Client: What surface of the target does the binder cover?

Consultant: A mostly helical, largely hydrophobic face of an anti-sigma factor antagonist from the Bacteroidota/Chlorobiota group, with serines and lysines among the nonpolar side chains. The structures and binding outcomes we discuss are all computed, not measured.

Client: Here is the target, possibly one domain of the protein: MLTIDHISDGVIRLSGRFDAAQADMAMKELENVSDDTTLDFEELAYISSMGLGILIKTHKQLQEKGKVMRIINVNKHIKDVFRFTSLDKIFKIE

And here is the starting nanobody: QVQLVESGGGLVQAGGSLRLSCAASGSISKRYFTGWYRQAPGKQRELVAAIFIYGITTYADSVKGRFTLSRDNAKNTVYLQMNSLKPEDTAVYYCNVDYSREYWGQGTQVTVSS

Co-folded model of the target and the binder:
């Protein structure tokens, strides 16, 4: 199960498992971000290739508006996934 | 189970072109992620280009403008068109789906002579 919470202005927390079953919900939650956005992964345990696609779609959407998508609190497993797919070279990860 | 077959490699002179193919059997691979990786002698395997869901593509800086991904859904095949090839592009090229580190094919050798 994936939970997406807007915890403060410009900060969105993703919690649980970002698997393919969550794609439509995640797309809806993220399609309207239009300003600098920080995604907090502190409670995010897993991300599928579908989830990665949604992240890069959101990144490109913000980039087209001159805005930044930032990802924080990424666990080791997801960092390895970003590294394997070279998304660590695209995403702003802290 | 998804099986992957890379083809299209060969020997080509610098400035030449090759088209690599990644044919997948099974239904799942065409919807999520397909990445082309390469490994030159003495180097680690690196991502060259990837196509994600919704048609989003990324390219390594070293190949931007020279390499182009495309997908033929009817043939369940992802292509990598490589133009303006350089000797430093010499490597074994692998395709991978769902970023599985455990499922690699034999790859296809690309050799670019100067």
């Amino acid at each position: 199960m994936l939970t997406i919470d807007h915890i403060s202005d410009g900060v969105i927390r993703l919690s649980g498992r970002f698997d393919a079953a969550q794609a439509d919900m995640a797309m809806k939650e993220l399609e309207n971000v239009s300003d600098d956005t920080t995604l907090d992964f502190e409670e995010l345990a897993y991300i599928s290739s579908m989830g990665l696609g949604i992240l890069i779609k959101t990144h490109k959407q913000l980039q087209e508006k001159g805005k930044v998508m930032r990802i924080i609190n990424v666990n080791k497993h997801i960092k390895d996934v970003f590294r394997f797919t070279s998304l660590d070279k695209i995403f702003k990860i802290e | 189970q998804v099986q992957l077959v890379e083809s299209g490699g060969g020997l080509v002179q610098a400035g030449g072109s090759l088209r690599l193919s990644c044919a997948a059997s099974g239904s799942i691979s065409k919807r999520y992620f397909t990445g082309w990786y390469r490994q030159a002698p003495g180097k680690q395997r690196e991502l060259v280009a990837a196509i994600f869901i919704y048609g989003i593509t990324t390219y390594a800086d070293s190949v931007k403008g020279r390499f182009t991904l495309s997908r033929d859904n009817a043939k369940n095949t992802v292509y990598l068109q490589m133009n303006s090839l350089k000797p430093e592009d010499t490597a074994v090229y692998y395709c991978n789906v769902d970023y599985s580190r455990e499922y690699w094919g034999q790859g296809t050798q690309v050799t670019v002579s100067s």

How do they meet?

Consultant: Numbering each chain sequentially, the binder's CDR2 loop lies along the target helix bearing Met50, Leu52 and Ile56. CDR1 reaches the target's Ala20, Met50 and Thr85, while CDR3 and framework residues gather around its Phe84. Every swap is in the binder, made on the best design so far.

Client: What happens with Arg31Asp and Thr58Val?

Consultant: That candidate is predicted to bind more weakly, with no reliable pose. In the starting design, Arg31 in CDR1 has no steady contact, and Thr58 in CDR2 rests on the target's Ile90. Those contacts don't explain why reversing a charge and removing a hydroxyl should hurt.

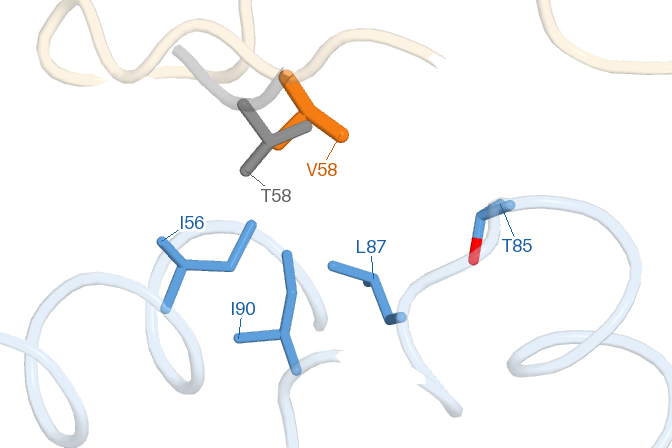
Thr58Val near target Ile56, Leu87 and Ile90, with the old side chain gray, the new one orange and target residues blue. The close-ups each come from a single predicted structure, whose polar contacts are dashed; the description keeps to bonds found in a majority of the models.

Client: And Tyr32Phe with Phe52Trp?

Consultant: Predicted binding is about the same. Phe32 in CDR1 keeps the target's Ala20 and Met50 and adds Ser49. Trp52 in CDR2 keeps its Leu52, Gly53, Ile56 and Leu87 and adds Thr85. Both positions stay aromatic, which may explain the tolerance, but neither swap is kept.

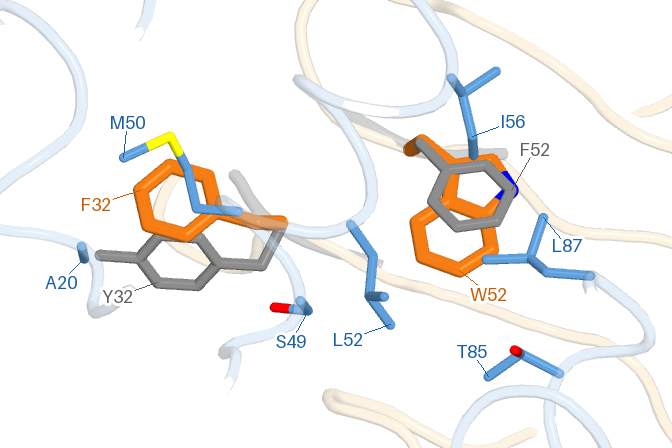
Tyr32Phe and Phe52Trp with target Ala20, Met50, Leu52 and Thr85.

Client: What about Ile53Gly and Tyr54Leu in CDR2?

Consultant: This pair is predicted to bind much more tightly, and both swaps carry forward. Ile53 packs on the target's Met50 and Gly53, whereas the binder's new glycine hydrogen-bonds through its backbone to target Ser49. Tyr54 touches only the target's Met27; leucine also reaches Met50 and Ile54. Losing a side chain plausibly lets the loop settle closer while leucine fills a hydrophobic patch, though their shares can't be separated.

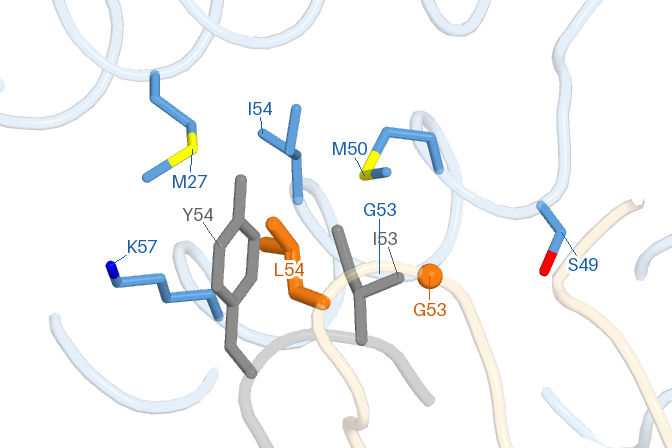
Ile53Gly and Tyr54Leu with target Met27, Ser49, Met50 and Ile54.

Client: How do Phe52Met and Ser100Asp fare?

Consultant: They are predicted to bind far more weakly, and the model cannot place the binder confidently. Phe52 now sits among the target's Leu52, Ile56, Thr85 and Leu87, where flexible methionine may be a poor substitute for a ring. Ser100 in CDR3 only grazes target Phe84, and adding charge there could also cost something.

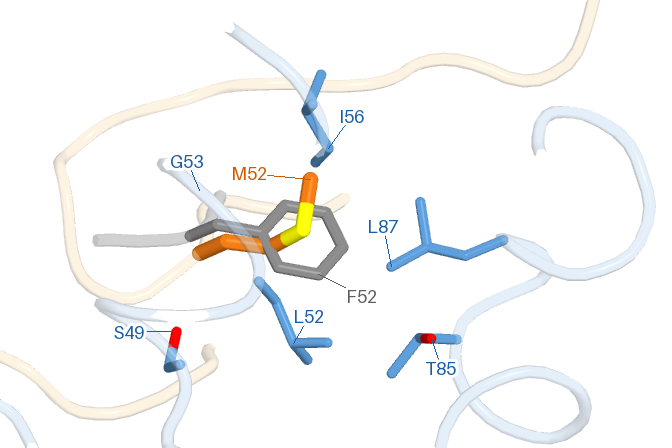
Phe52Met, laid onto the earlier design's pose, with target Leu52, Ile56, Thr85 and Leu87.

Client: Suppose it's Phe52Val with Arg101Gln?

Consultant: Expect much weaker binding, with no dependable pose. Arg101 in CDR3 packs on the target's Phe84 but lies near its like-charged Arg83. Glutamine would remove that repulsion, yet any relief seems outweighed, perhaps because valine is too short to fill Phe52's place.

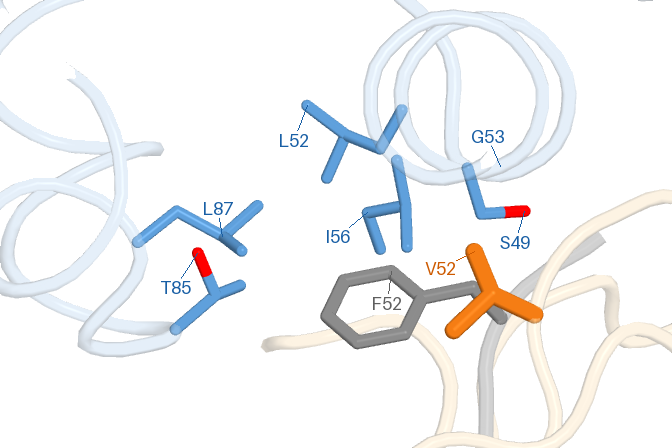
Phe52Val with target Leu52, Ile56, Thr85 and Leu87.

Client: What do Thr57Phe and Asn96Glu do?

Consultant: The candidate is predicted to bind much more weakly. Position 57 in CDR2 just brushes the target's Lys60 either way, and position 96 in CDR3 stays on its Phe84. The binder's Arg101, however, loses Phe84. A negative charge beside that ring may be unwelcome, but the contacts hardly explain so large a drop.

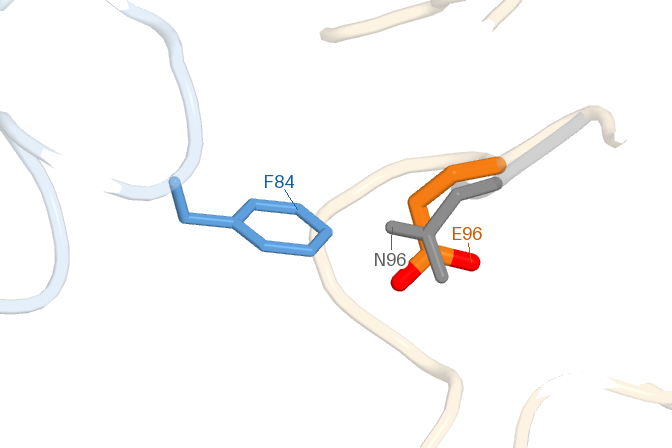
Asn96Glu beside target Phe84.

Client: And Phe33Leu together with Phe52Val?

Consultant: Predicted binding is far weaker, and the pose becomes uncertain. Phe33 in CDR1 packs on the target's Thr85 and hydrogen-bonds through its backbone to Ser49. Both swaps shrink rings that touch Thr85, probably leaving the middle of the interface underfilled.

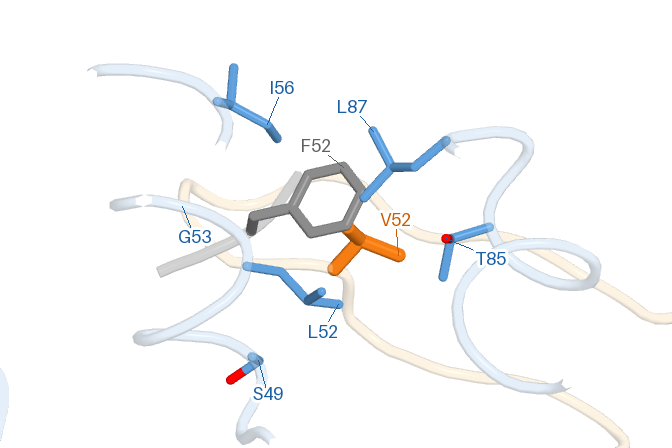
Phe52Val amid target Ser49, Leu52, Thr85 and Leu87.

Client: What about serines, Tyr32Ser and Phe52Ser?

Consultant: That design is predicted to bind much more weakly, without a convincing pose. Tyr32 only skims the target's Ser49 in the best design so far, so I suspect position 52 more: a small polar serine offers little to the target's leucines and isoleucine.

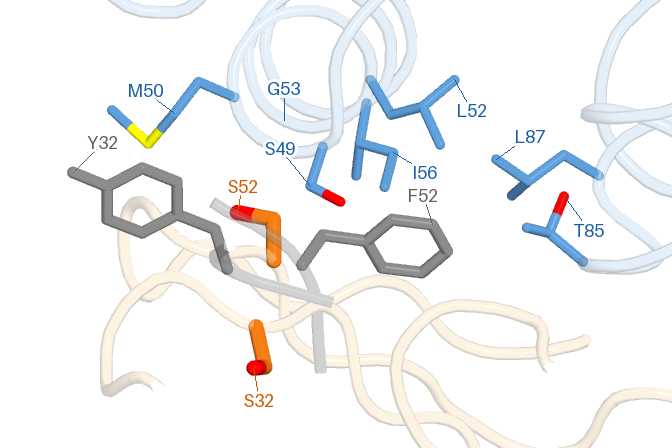
Tyr32Ser and Phe52Ser with target Ser49, Met50, Leu52 and Leu87.

Client: How does Ile56Thr with Tyr99Leu compare?

Consultant: It is predicted to bind about as tightly, and is not adopted. In CDR2, the binder's Ile56 touches target Gly53, Ile56 and Lys57; threonine retains only Ile56. In CDR3, Tyr99 hydrogen-bonds to the backbone of target Ile47 and packs on Val81, Phe84 and Thr85; leucine retains only Phe84. A gained backbone hydrogen bond from binder Thr57 to target Lys60 may compensate.

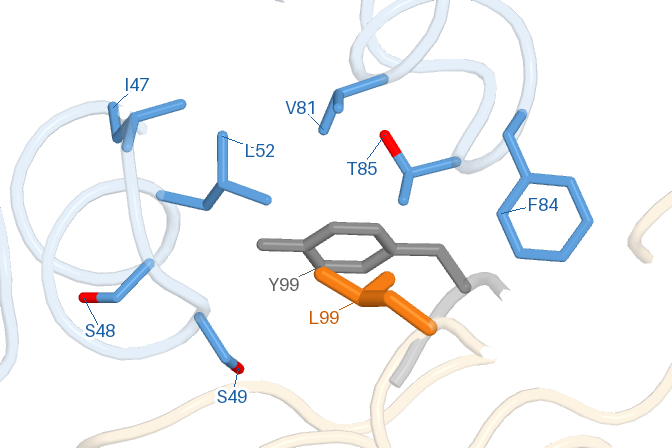
Tyr99Leu with target Ile47, Val81, Phe84 and Thr85.

Client: And Phe33Ala with Tyr99Leu?

Consultant: This one is predicted to bind more weakly. Ala33 preserves the backbone hydrogen bond to the target's Ser49 but loses Thr85. Leu99 touches target Phe84 and Thr85, giving up Ile47 and Val81. Since the previous candidate tolerates Leu99, the missing ring at 33 is the likelier cause.

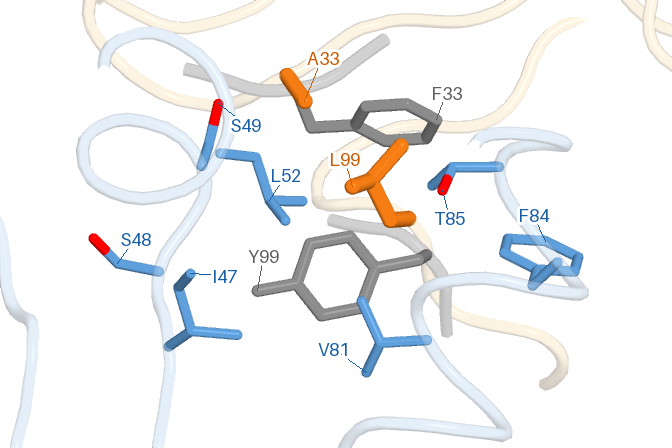
Phe33Ala and Tyr99Leu with target Ser49, Val81, Phe84 and Thr85.

Client: What comes of Phe52Gly and Tyr99Thr?

Consultant: A large predicted loss of binding, with no trustworthy pose. Glycine leaves nothing to pack on the target's Leu52 and Leu87, and threonine is probably too short to span Ile47 to Phe84 as tyrosine does. Either could be responsible.

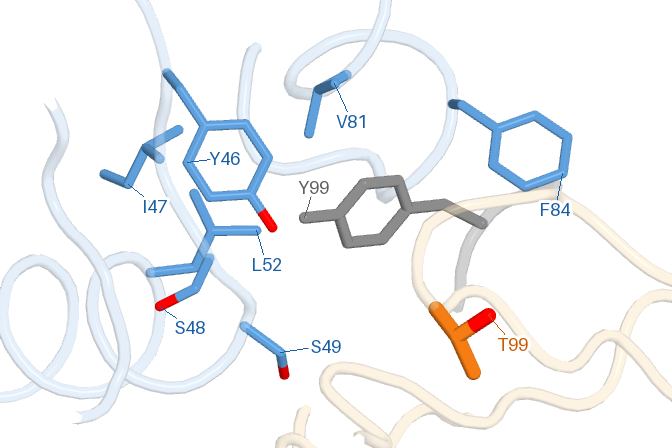
Tyr99Thr, laid onto the earlier design's pose, with target Ile47, Val81 and Phe84.

Client: Next, Phe33Ile and Gly53Leu?

Consultant: They are predicted to bind far more weakly, and no firm pose emerges. Both original residues make backbone hydrogen bonds to the target's Ser49. A side chain at 53 may push the loop away, while branched isoleucine may fit target Thr85 less well than a flat ring.

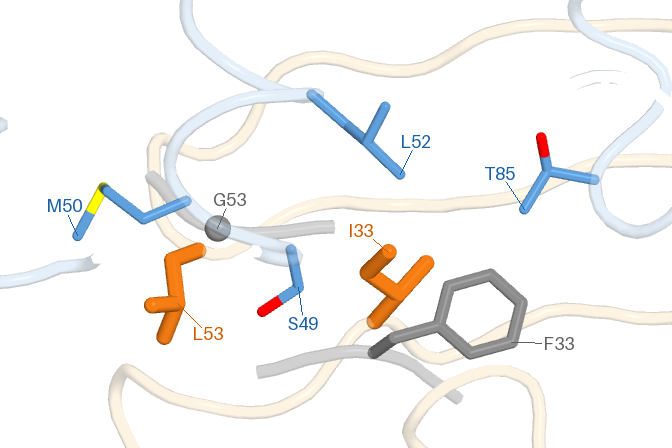
Phe33Ile and Gly53Leu with target Ser49, Met50, Leu52 and Thr85.

Client: What about Asn96Lys with Tyr99Leu?

Consultant: The pair is predicted to bind more tightly and becomes the best design so far. Lys96 stays on the target's Phe84, where its long, positively tipped chain could suit an aromatic ring. Leu99 trades tyrosine's contacts for target Ser49 and Leu52, and binder Tyr32 gains target Ala20. Leu99 brings no gain with its earlier partners, which hints at lysine or the combination, but neither swap is isolated.

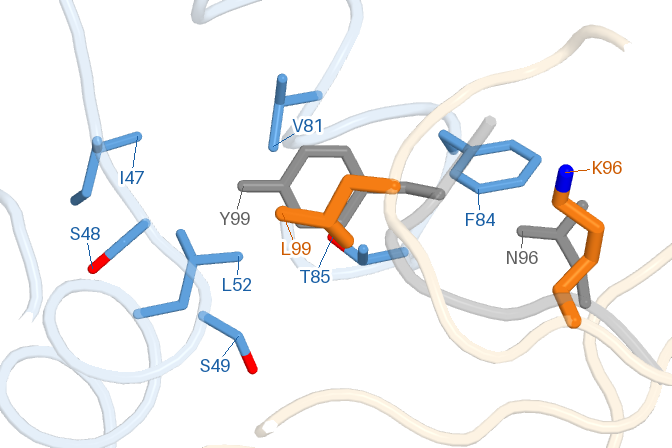
Asn96Lys and Tyr99Leu with target Ser49, Leu52, Val81 and Phe84.

Client: From there, how do Gly53Ser and Ile56Tyr do?

Consultant: They are predicted to bind much more weakly, leaving the placement unresolved. Even serine might disturb the close backbone approach to the target's Ser49. Alternatively, tyrosine may be too bulky where the binder's isoleucine lies against target Gly53, Ile56 and Lys57.

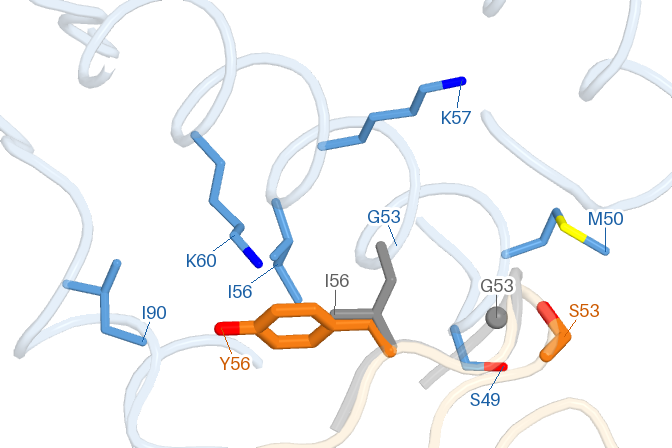
Gly53Ser and Ile56Tyr with target Ser49, Gly53, Ile56 and Lys57.

Client: And Phe52Trp with Gly53His?

Consultant: Predicted binding falls sharply, and there is no credible pose. Tryptophan at 52 is tolerated earlier, though in a different CDR2 sequence. Suspicion therefore leans toward histidine, which puts a ring where glycine's backbone meets the target's Ser49.

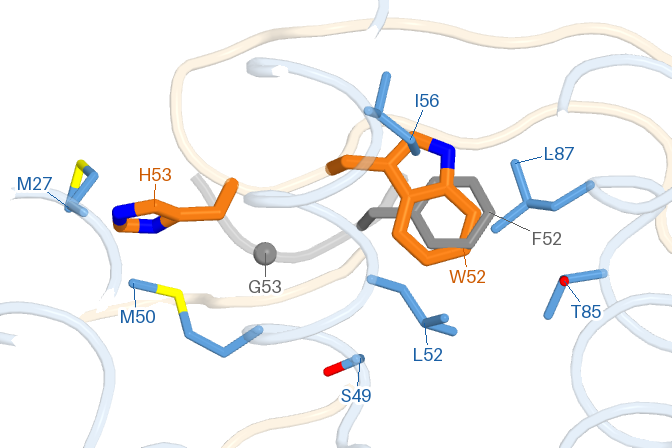
Phe52Trp and Gly53His with target Ser49, Met50, Leu52 and Leu87.

Client: How about Gly53Glu and Ile56Leu?

Consultant: This candidate is predicted to bind far more weakly, with its position on the target uncertain. Leucine keeps position 56 hydrophobic, though it may sit differently on the target helix. Glutamate seems the harsher change, bringing bulk and charge next to target Ser49.

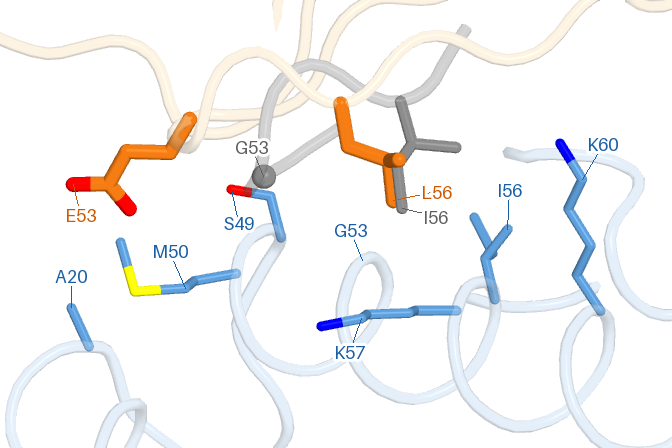
Gly53Glu and Ile56Leu with target Ser49, Met50, Ile56 and Lys57.

Client: What happens with Thr58Val and Leu99Ile?

Consultant: They are predicted to bind more weakly. Val58 packs on the target's Ile90, which threonine now scarcely reaches. Ile99 shifts from target Ser49 and Leu52 to Val81 and Phe84, and binder Tyr32 loses target Ala20. Branching near the backbone may redirect position 99, but Thr58Val appears in both this and an earlier weaker candidate, so it remains suspect.

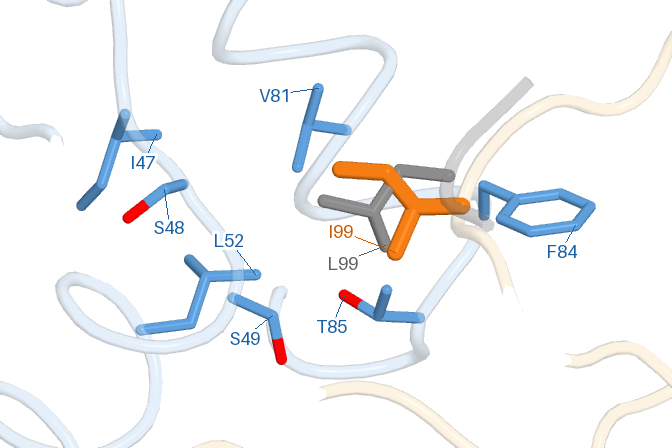
Leu99Ile with target Ser49, Leu52, Val81 and Phe84.

Client: And Leu54Phe with Ser100His?

Consultant: The prediction is weaker binding. Phe54 keeps the target's Met27, Met50 and Ile54, exchanging Lys57 for Ala23. His100, replacing a serine that grazes target Phe84, hydrogen-bonds to target Tyr46, His77 and the Ile47 backbone. Binder Glu102 gains Phe84, but Tyr37 and Lys96 lose their packing on it, and Tyr32 loses target Ala20. The new contacts seem to come at the expense of established ones.

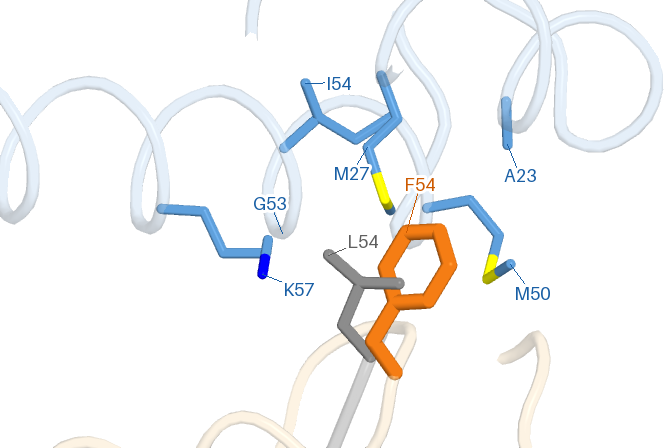
Leu54Phe with target Ala23, Met27, Met50, Ile54 and Lys57.

Client: What about Gly53Phe and Ile56Leu?

Consultant: They are predicted to bind much more weakly, with no settled pose. Phenylalanine probably obstructs the backbone's approach to the target's Ser49, although leucine could also upset the packing on target Ile56 and Lys57.

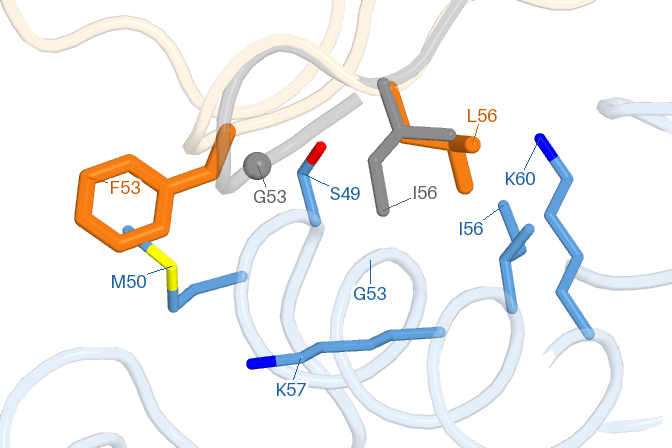
Gly53Phe and Ile56Leu, laid onto the earlier design's pose, with target Ser49, Met50, Ile56 and Lys57.

Client: Which design comes out best overall?

Consultant: The one carrying Ile53Gly, Tyr54Leu, Asn96Lys and Tyr99Leu. It has a confidently modeled interface and is predicted to bind much more tightly than the start.

Its sequence is: QVQLVESGGGLVQAGGSLRLSCAASGSISKRYFTGWYRQAPGKQRELVAAIFGLGITTYADSVKGRFTLSRDNAKNTVYLQMNSLKPEDTAVYYCKVDLSREYWGQGTQVTVSS

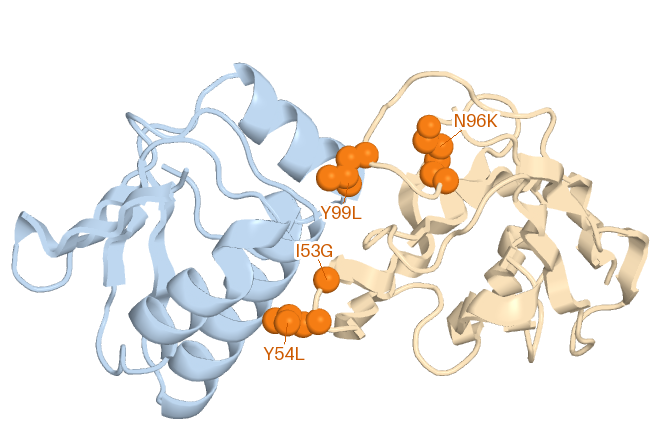
The final complex, with the target pale blue, the binder pale orange and side chains differing from the start as orange spheres.

Client: So what does this target want from a binder?

Consultant: The predictions favor a close-fitting CDR2: an aromatic ring at 52 among the target's Leu52, Ile56, Thr85 and Leu87, glycine at 53 with its backbone bonded to target Ser49, and leucine at 54 on target Met27, Met50 and Ile54. They also favor keeping the binder's Phe33 on target Thr85, and pairing Leu99, on target Ser49 and Leu52, with Lys96. That lysine joins the binder's Tyr37, Arg101 and Trp104 around target Phe84.

Because the swaps come in pairs, these preferences are inferences. Still, the predictions argue against losing the ring at 33 or 52, restoring a side chain at 53, or adding contacts at the cost of the packing around the target's Phe84.